# An antibody Fv against a bacterial Nudix hydrolase domain

The target was a Nudix hydrolase domain-containing protein from an Opitutae bacterium, and the sequence used may be just one domain of it. The site covered a helical stretch and the nearby loops, a surface rich in glutamate with some basic and aromatic side chains mixed in.

Target sequence: MDKPRKRVVSTLLHNEDRFLILERSSLVGSFQGYWSCISGYVEEGEDPLKTALREVTEETRIEAVSLALRSQYGPNFSETEDLVFESYWFLFDSAQSKVEIDWEHNQFAWVKPEEIPKYKMVPWFDELLGRLTRP

Starting Fv: VH: EVKLHQSGAELVNPGASVKISCKAPGYSVIIKKAEWVKQRPGHGLEWIGEIILAIGKTNYNEKFKDKATFTADTSSNTAYMQLSSLTSDDSAVYYCAKGSWTYWGQGTTVTVSS VL: DIELTQSPSSMYASLGERVTITCKASQDVRGFFNWFQQKPGKSPKTLIYHAIILGDGVPSRFSGSGSGQDYSLIISSLEFEDMGIYYCLQSSSYPHTFGGGTKLELK

The two are predicted to dock like this:
Amino acid sequence: MDKPRKRVVSTLLHNEDRFLILERSSLVGSFQGYWSCISGYVEEGEDPLKTALREVTEETRIEAVSLALRSQYGPNFSETEDLVFESYWFLFDSAQSKVEIDWEHNQFAWVKPEEIPKYKMVPWFDELLGRLTRP
Amino acid sequence: EVKLHQSGAELVNPGASVKISCKAPGYSVIIKKAEWVKQRPGHGLEWIGEIILAIGKTNYNEKFKDKATFTADTSSNTAYMQLSSLTSDDSAVYYCAKGSWTYWGQGTTVTVSS
Amino acid sequence: DIELTQSPSSMYASLGERVTITCKASQDVRGFFNWFQQKPGKSPKTLIYHAIILGDGVPSRFSGSGSGQDYSLIISSLEFEDMGIYYCLQSSSYPHTFGGGTKLELK
Repeated sequence: MDKPRKRVVSTLLHNEDRFLILERSSLVGSFQGYWSCISGYVEEGEDPLKTALREVTEETRIEAVSLALRSQYGPNFSETEDLVFESYWFLFDSAQSKVEIDWEHNQFAWVKPEEIPKYKMVPWFDELLGRLTRP
Repeated sequence: EVKLHQSGAELVNPGASVKISCKAPGYSVIIKKAEWVKQRPGHGLEWIGEIILAIGKTNYNEKFKDKATFTADTSSNTAYMQLSSLTSDDSAVYYCAKGSWTYWGQGTTVTVSS
Repeated sequence: DIELTQSPSSMYASLGERVTITCKASQDVRGFFNWFQQKPGKSPKTLIYHAIILGDGVPSRFSGSGSGQDYSLIISSLEFEDMGIYYCLQSSSYPHTFGGGTKLELK
């Protein structure tokens, strides 16, 4: 029998040559203390792009109208012992840079690409950045 | 259409308490935050408050802070609202909604007998 | 509390007509604004969330617009099944508050 499949989105925001990265709190289920972009599960019947917009607005309080889609990648499949993840990646330009984080994150930073190696990033971040920023 | 699943209708005596449950219909819908709403016949909608399920943090509308108590069971992804000291003014349909307001429950009718 | 003034309170419209319902917040709600449809005897159904995002399974004739204090729900070409009561909600500030509703009836 096929392993169950979960659809996930990861969303990178760009403002003035900087990308938003956020530190995962001790209250999330995995990669606690690692830095990443905004992520969440695609709910049954929900379009991944709508999920990405919803998760951004919920987790940063940046207004949906200020976001413009620049690129996307996926689905990208990865497999654990129990699950297959179907991942969708999105890059938005944001007209707003003010972020109000919730309990899922400890802090955030708007960083230039060359600053990213200073952070403890989730393993897939380099591929995500590369896929989303190519012309 | 995706609907959150609420517990069934309640007919209760004045002064009693009821506990209403709200759960996602399957595993692909995750309730991170639950919103609770009251609607009386012929009235609009009133926000009662919310709970963040993972950490149990609550925000109550001041009108309802002595009436409603929110709890959650994260293992079952279920939110609960208890209404206490029921009076006829508490007779209403009660809804839960997902914290982004994307999905609503089907409603739970509470009738407080006279 | 943020007051939402929803207009009109009721209206009649013909099939195929463009319908606009407005909602004005007493202060800036930053696009944390939602539109719901409620038919008799049923729970509310989300049409628009975060001011502009169309809910899943909602027909494309529905759209949302606005920012700051001023928001609109638009039905580009009215259909029979669109009859019902429409509510707005702000979720920017506590307590969250609803508009008074707009009853939409077929002319």

All the structures here were predicted, and every verdict on binding was computed from their interfaces rather than measured. Numbering runs sequentially along each chain, not by an antibody scheme. Binder residues are marked heavy or light, and all others belong to the target. Each round began from the template, meaning the best design so far, and its edits were kept only if the prediction improved.

In the starting model, heavy Lys32 formed salt bridges with Glu55, Glu59 and Glu104, while CDR-H2 rested on Trp103. CDR-H3 reached Glu43, Arg54 and Glu58, and the light chain lay along the stretch from Lys50 to Val65.

## CDR-L1, CDR-L2 and CDR-H1

In round 1, grafting light F32D onto the template loosened its predicted grip on the target. Light Phe32 had packed against Arg61, and the aspartate formed a salt bridge with that arginine instead. An aromatic ring offers arginine a broad surface to lie on, whereas a carboxylate must shed water to pair with it, so the charge probably did not repay the lost packing.

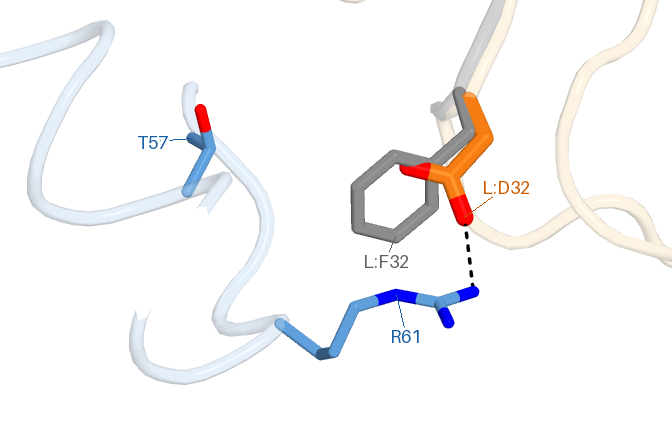
Light F32D beside Thr57 and Arg61, with the old side chain in gray, the new one in orange and target residues in blue. Dashes in these pictures mark polar contacts in a single prediction; the text goes by what most predictions agree on, which may be fewer bonds.

Round 2 brought light D56T, which left predicted affinity about as it was. Light Asp56 had paired with Lys50 but also pressed against the similarly charged Glu46. Threonine gave up both and settled against Gly45, while light Ile53 lost its packing on Ala64. Removing an attraction and a repulsion together may have come out even.

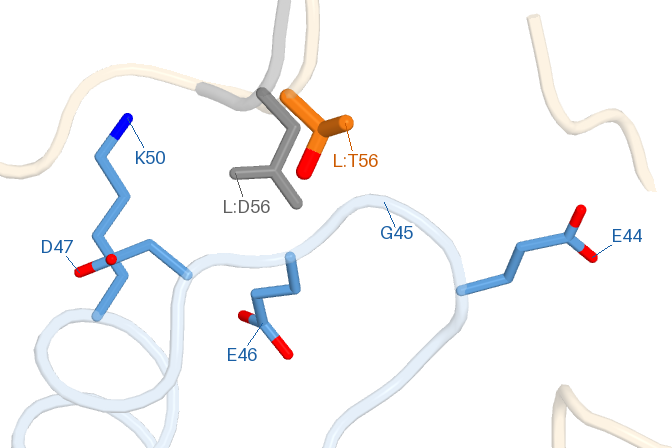
Light D56T with the target's Glu44 to Asp47 segment and Lys50.

Heavy S28G, in round 3, made modelled binding no different to speak of. Heavy Ser28 had leaned on Glu44 and hydrogen-bonded to it, and glycine held the same residue through a bond between the two backbones. The serine side chain therefore looked dispensable.

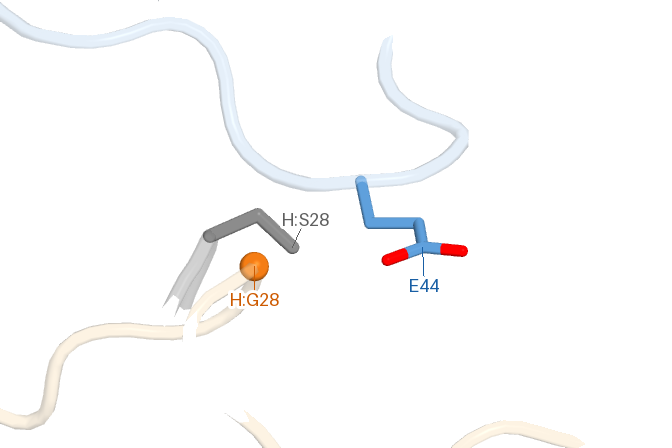
Heavy S28G next to target Glu44.

## Around the target's Arg61

With light S91Q in place for round 4, predicted binding stayed roughly level. Light Ser91 had only grazed Arg61, whereas the glutamine made a backbone hydrogen bond to it. Farther off, heavy Tyr103 picked up Glu43 and Glu44, and light Asp56 bonded to the backbone of Asp47, but heavy Ser100 let go of Glu58. The contacts seemed to have been redistributed with little net gain.

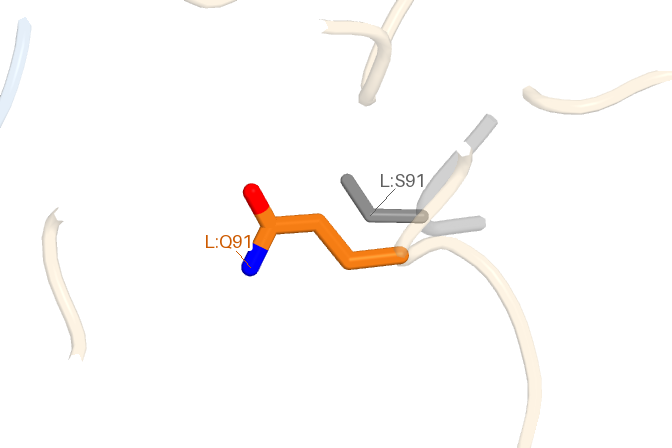
Light S91Q, with no target residue near enough to be drawn.

Carrying light R30H in round 5, the binder was essentially unchanged from the template in computed binding. Light Arg30 had formed a salt bridge with Glu100 and a hydrogen bond to the backbone of Arg61, at the price of sitting near that arginine's positive charge. Histidine kept only the packing on Glu63, and light Phe32 gained contact with Thr57. The lost polar contacts were either worth little or offset by the relief from repulsion.

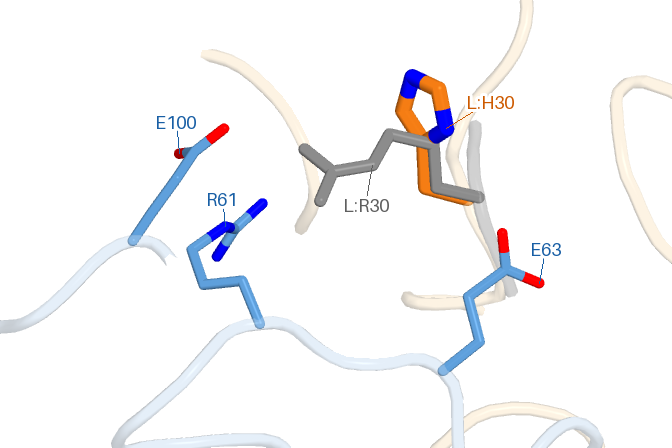
Light R30H among target residues Arg61, Glu63 and Glu100.

What light F32W did in round 6, basically, was leave predicted binding as it was. The larger ring preserved the packing on Arg61 and extended to Glu58. The heavy chain gained contacts at Tyr41 and Glu44, but heavy Ser100 lost Glu58 and heavy Ile55 came off Trp103. Taken with the aspartate result, this suggested that light position 32 suited an aromatic face and gained nothing from a bigger one.

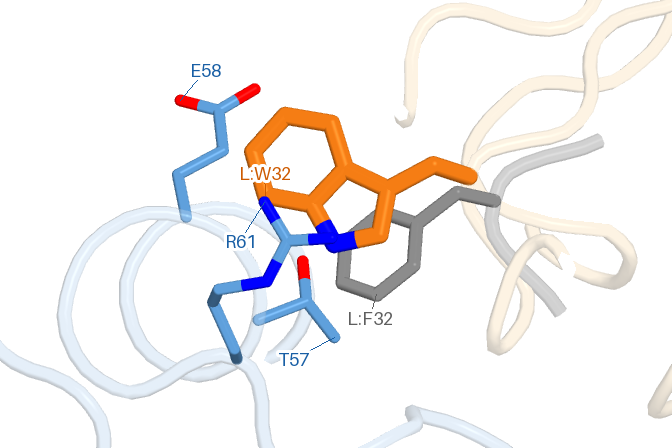
Light F32W with target residues Thr57, Glu58 and Arg61.

Round 7 grafted heavy I52R and light R30G/S92D onto the template, and its modelled grip loosened. Heavy Arg52 lay on Trp103 as the isoleucine had. Light Asp92 retained the serine's backbone hydrogen bond to Arg61 and added a salt bridge, while light Gly30 surrendered the contacts with Arg61 and Glu100 and only brushed Glu63. No single edit could be blamed, although once again an aspartate paired with Arg61 had not produced a better design.

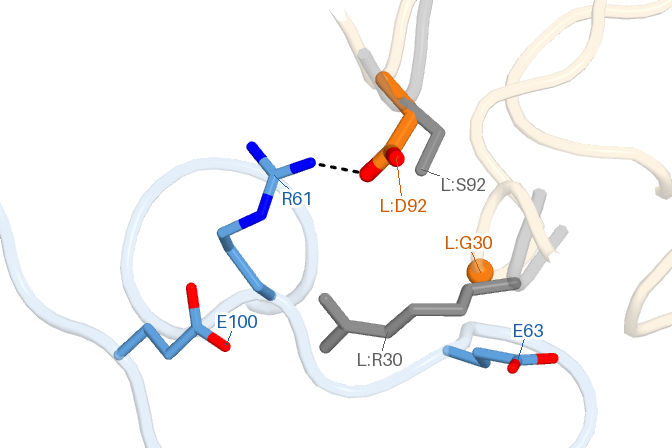
Light R30G/S92D near target residues Arg61, Glu63 and Glu100.

## The heavy-chain rim

The edit in round 8 was heavy I30T, and expected affinity stayed much the same. Isoleucine and threonine both made only glancing contact with Glu43. With so little of this position engaged, a smaller and more polar side chain presumably had little to alter.

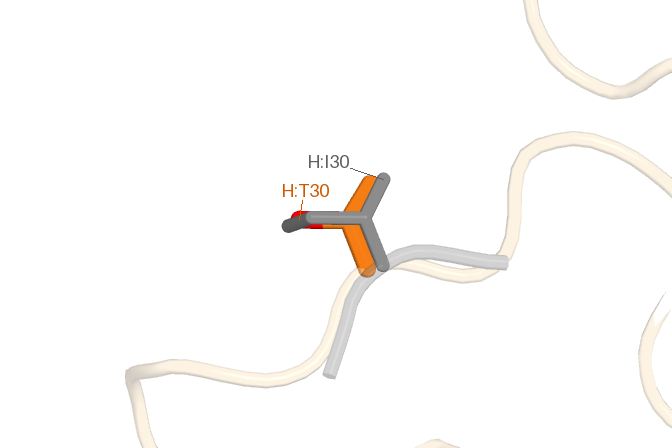
Heavy I30T, with no target residue within drawing distance.

In round 9, heavy T102V made no real difference to predicted binding. Valine is nearly the same shape as threonine, with a methyl in place of the hydroxyl, and it too hardly reached Arg54. Elsewhere, heavy Tyr103 gained packing on Glu43 as light Ile53 lost it on Ala64. The starting design remained the template.

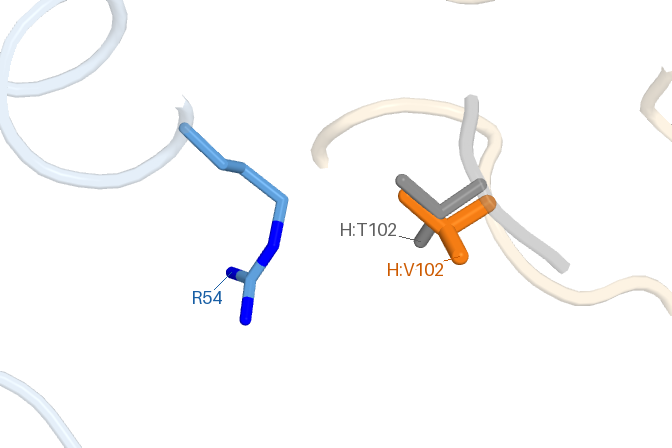
Heavy T102V beside target Arg54.

## CDR-L3 and the surrounding loops

With light S92W in place in round 10, predicted binding rose. Light Ser92 had held Arg61 only by a backbone hydrogen bond, and tryptophan kept that bond while packing against the arginine. An electron-rich indole is a good partner for a guanidinium group, which plausibly explained the gain. Light Arg30 also moved clear of Arg61's charge, giving up its packing on Glu63 and its salt bridge with Glu100. This design became the template.

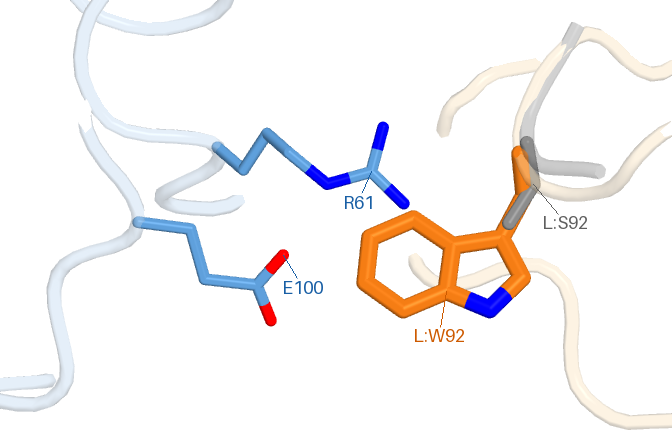
Light S92W with target residues Arg61 and Glu100.

Carrying heavy A54V/S100G and light F32L, the round 11 binder was severely impaired in predicted binding relative to the template. Heavy Ala54 had rested on Trp103, heavy Ser100 on Arg54 and Glu58, and light Phe32 on Arg61. The edited Fv could not be placed reliably on the target, so there were no new contacts to interpret. Crowding at Trp103, a floppier CDR-H3 and loss of the aromatic ring were all possible causes, and they could not be separated.

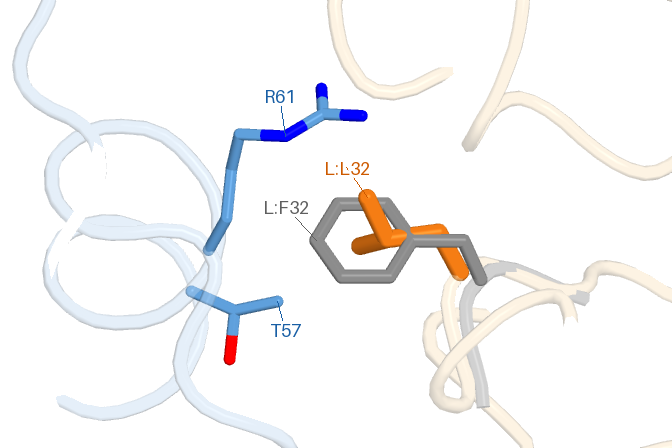
Light F32L with target residues Thr57 and Arg61.

## CDR-H3 and the target helix

What heavy G99F did in round 12 was leave computed binding about where it had been. Heavy Gly99 had made no consistent contact with the target, and phenylalanine reached across to Glu58. There was evidently room for a large side chain, but a nonpolar ring probably had little to offer such a charged surface.

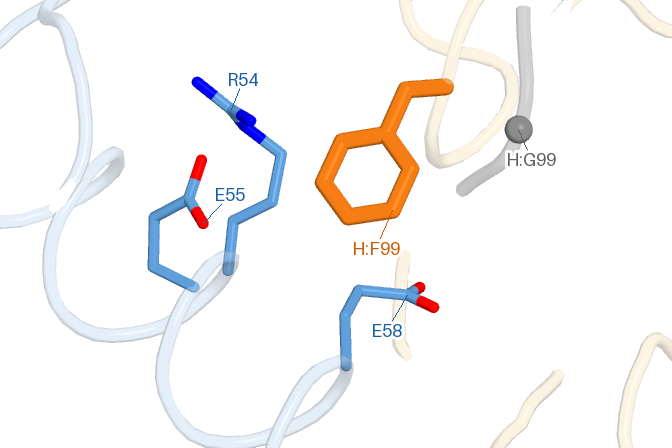
Heavy G99F with target residues Arg54, Glu55 and Glu58.

Grafting heavy G99R onto the template in round 13 improved its predicted grip. Like phenylalanine, arginine packed against Glu58, but it also formed a salt bridge with Glu55, despite the nearby positive charge of Arg54. The comparison suggested that charge pairing mattered more here than filling space. Elsewhere, heavy Val2 met Glu44, light Asp56 paired with Lys50, and heavy Ile55 lost a contact with Leu27. The edit was carried forward.

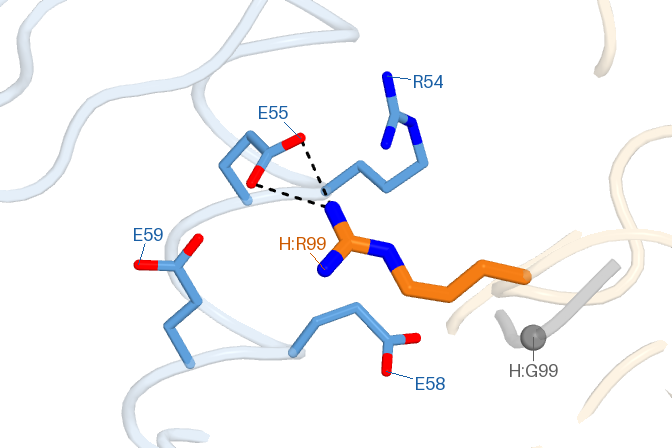
Heavy G99R with target residues Arg54, Glu55, Glu58 and Glu59.

Round 14 brought heavy T102L and light F33L/G55A, which together improved predicted affinity. Heavy Leu102 packed against Arg54, which threonine had only skimmed. Light position 33 had no lasting target contact before or after, and light position 55 stayed at the fringe of Lys50.

The surroundings adjusted too. Heavy Tyr27 settled on Glu43 and heavy Val29 on Tyr41, heavy Arg99 traded its packing on Glu58 for a hydrogen bond to the backbone of Tyr41, and heavy Lys98 lost its salt bridge with Glu43. Leucine's longer reach was the most visible explanation, but the light-chain edits could have helped indirectly by shaping their loops. All three entered the template.

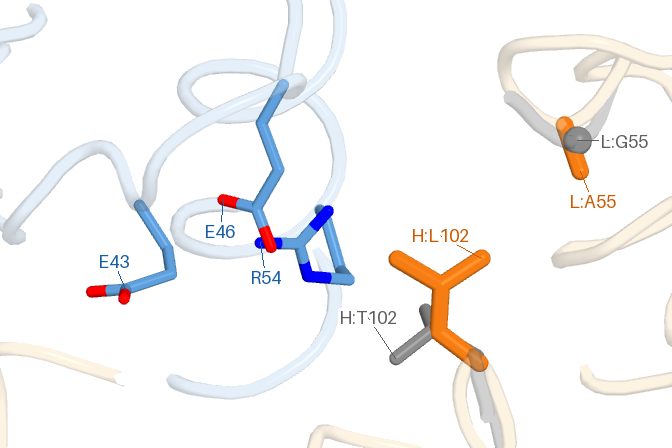
Heavy T102L and light G55A with target residues Glu43, Glu46 and Arg54.

In round 15, heavy G26F/I52Y/L102I made modelled binding weaker. Heavy Phe26, like the glycine, found no steady partner, and heavy Tyr52 stayed on Trp103. Heavy Ile102, which branches closer to the backbone than leucine, merely grazed Glu43, Glu46 and Arg54. Heavy Tyr27 came off Glu43, and heavy Val29 off both Tyr41 and Glu43. Salt bridges appeared from heavy Lys98 to Glu43 and from heavy Arg99 to Glu59, but apparently did not make up for the lost packing. The decline could not be assigned to one edit, and none was kept.

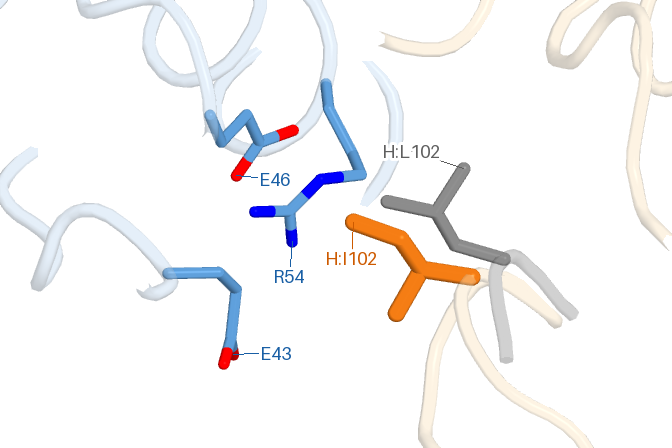
Heavy L102I with target residues Glu43, Glu46 and Arg54.

With heavy G26M/R99Y and light D56I in place for round 16, predicted binding fell sharply. In the template, heavy Arg99 had bonded to the backbone of Tyr41, lain against Glu46 and Arg54, and formed a salt bridge with Glu46. Tyrosine held no stable contact there, nor did heavy position 26 before or after its edit. Light Ile56 lost the aspartate's bond to the Asp47 backbone and its salt bridge with Lys50.

The Fv also shifted on the target, parting heavy Tyr27 from Glu43, heavy Ser100 from Glu58 and heavy Tyr103 from Glu46. Loss of the arginine was a likely contributor, given round 13 and the earlier tolerance of light D56T, but this round did not isolate it. The template stood.

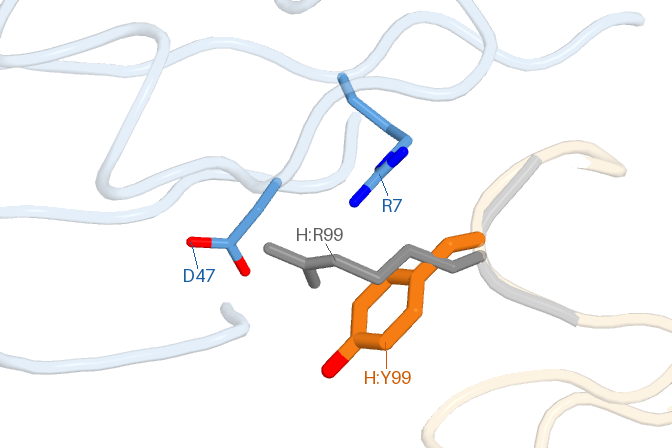
Heavy R99Y, with the old binder laid onto the new pose and target residues Arg7 and Asp47 drawn.

## The interface as a whole

The best design was the one from round 14, carrying heavy G99R/T102L and light F33L/G55A/S92W. It was predicted to bind far better than the starting Fv, and its interface was modelled with confidence.

Final Fv: VH: EVKLHQSGAELVNPGASVKISCKAPGYSVIIKKAEWVKQRPGHGLEWIGEIILAIGKTNYNEKFKDKATFTADTSSNTAYMQLSSLTSDDSAVYYCAKRSWLYWGQGTTVTVSS VL: DIELTQSPSSMYASLGERVTITCKASQDVRGFLNWFQQKPGKSPKTLIYHAIILADGVPSRFSGSGSGQDYSLIISSLEFEDMGIYYCLQSWSYPHTFGGGTKLELK

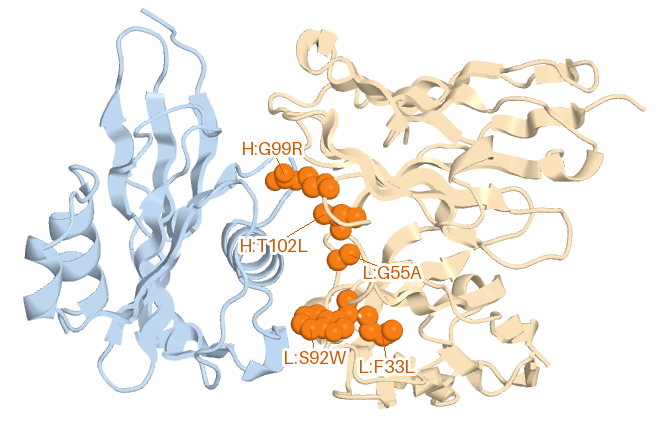
The whole final complex, with the target in pale blue, the binder in pale orange and side chains that differ from the start as orange spheres.

The predictions favored positive charge facing the target's glutamates and packing against its arginines. The clearest evidence was for arginine at heavy position 99, which ended up paired with Glu46, and for aromatic rings on Arg61: tryptophan at light 92, and phenylalanine or tryptophan at light 32. Leucine at heavy 102 appeared to suit Arg54, although it was only introduced alongside other edits.

Other contacts were present at both start and finish but were never tested alone. These included heavy Lys32 among Glu55, Glu59 and Glu104, the nonpolar heavy Ile52, heavy Ala54 and heavy Ile55 on Trp103, and the small heavy Ser100 against Arg54 and Glu58. Light Tyr49 and light His50 likewise stayed on Arg54 and Thr57, respectively. Heavy positions 28 and 30 and light positions 30, 56 and 91 each tolerated the single edit tried there.

The predictions argued against trading the ring at light 32 for a carboxylate, even one that gained a salt bridge, and gave no reward for aromatic bulk at heavy 99. They were least favorable when several established contacts were changed at once and heavy Arg99 or heavy Ser100 was among the residues replaced.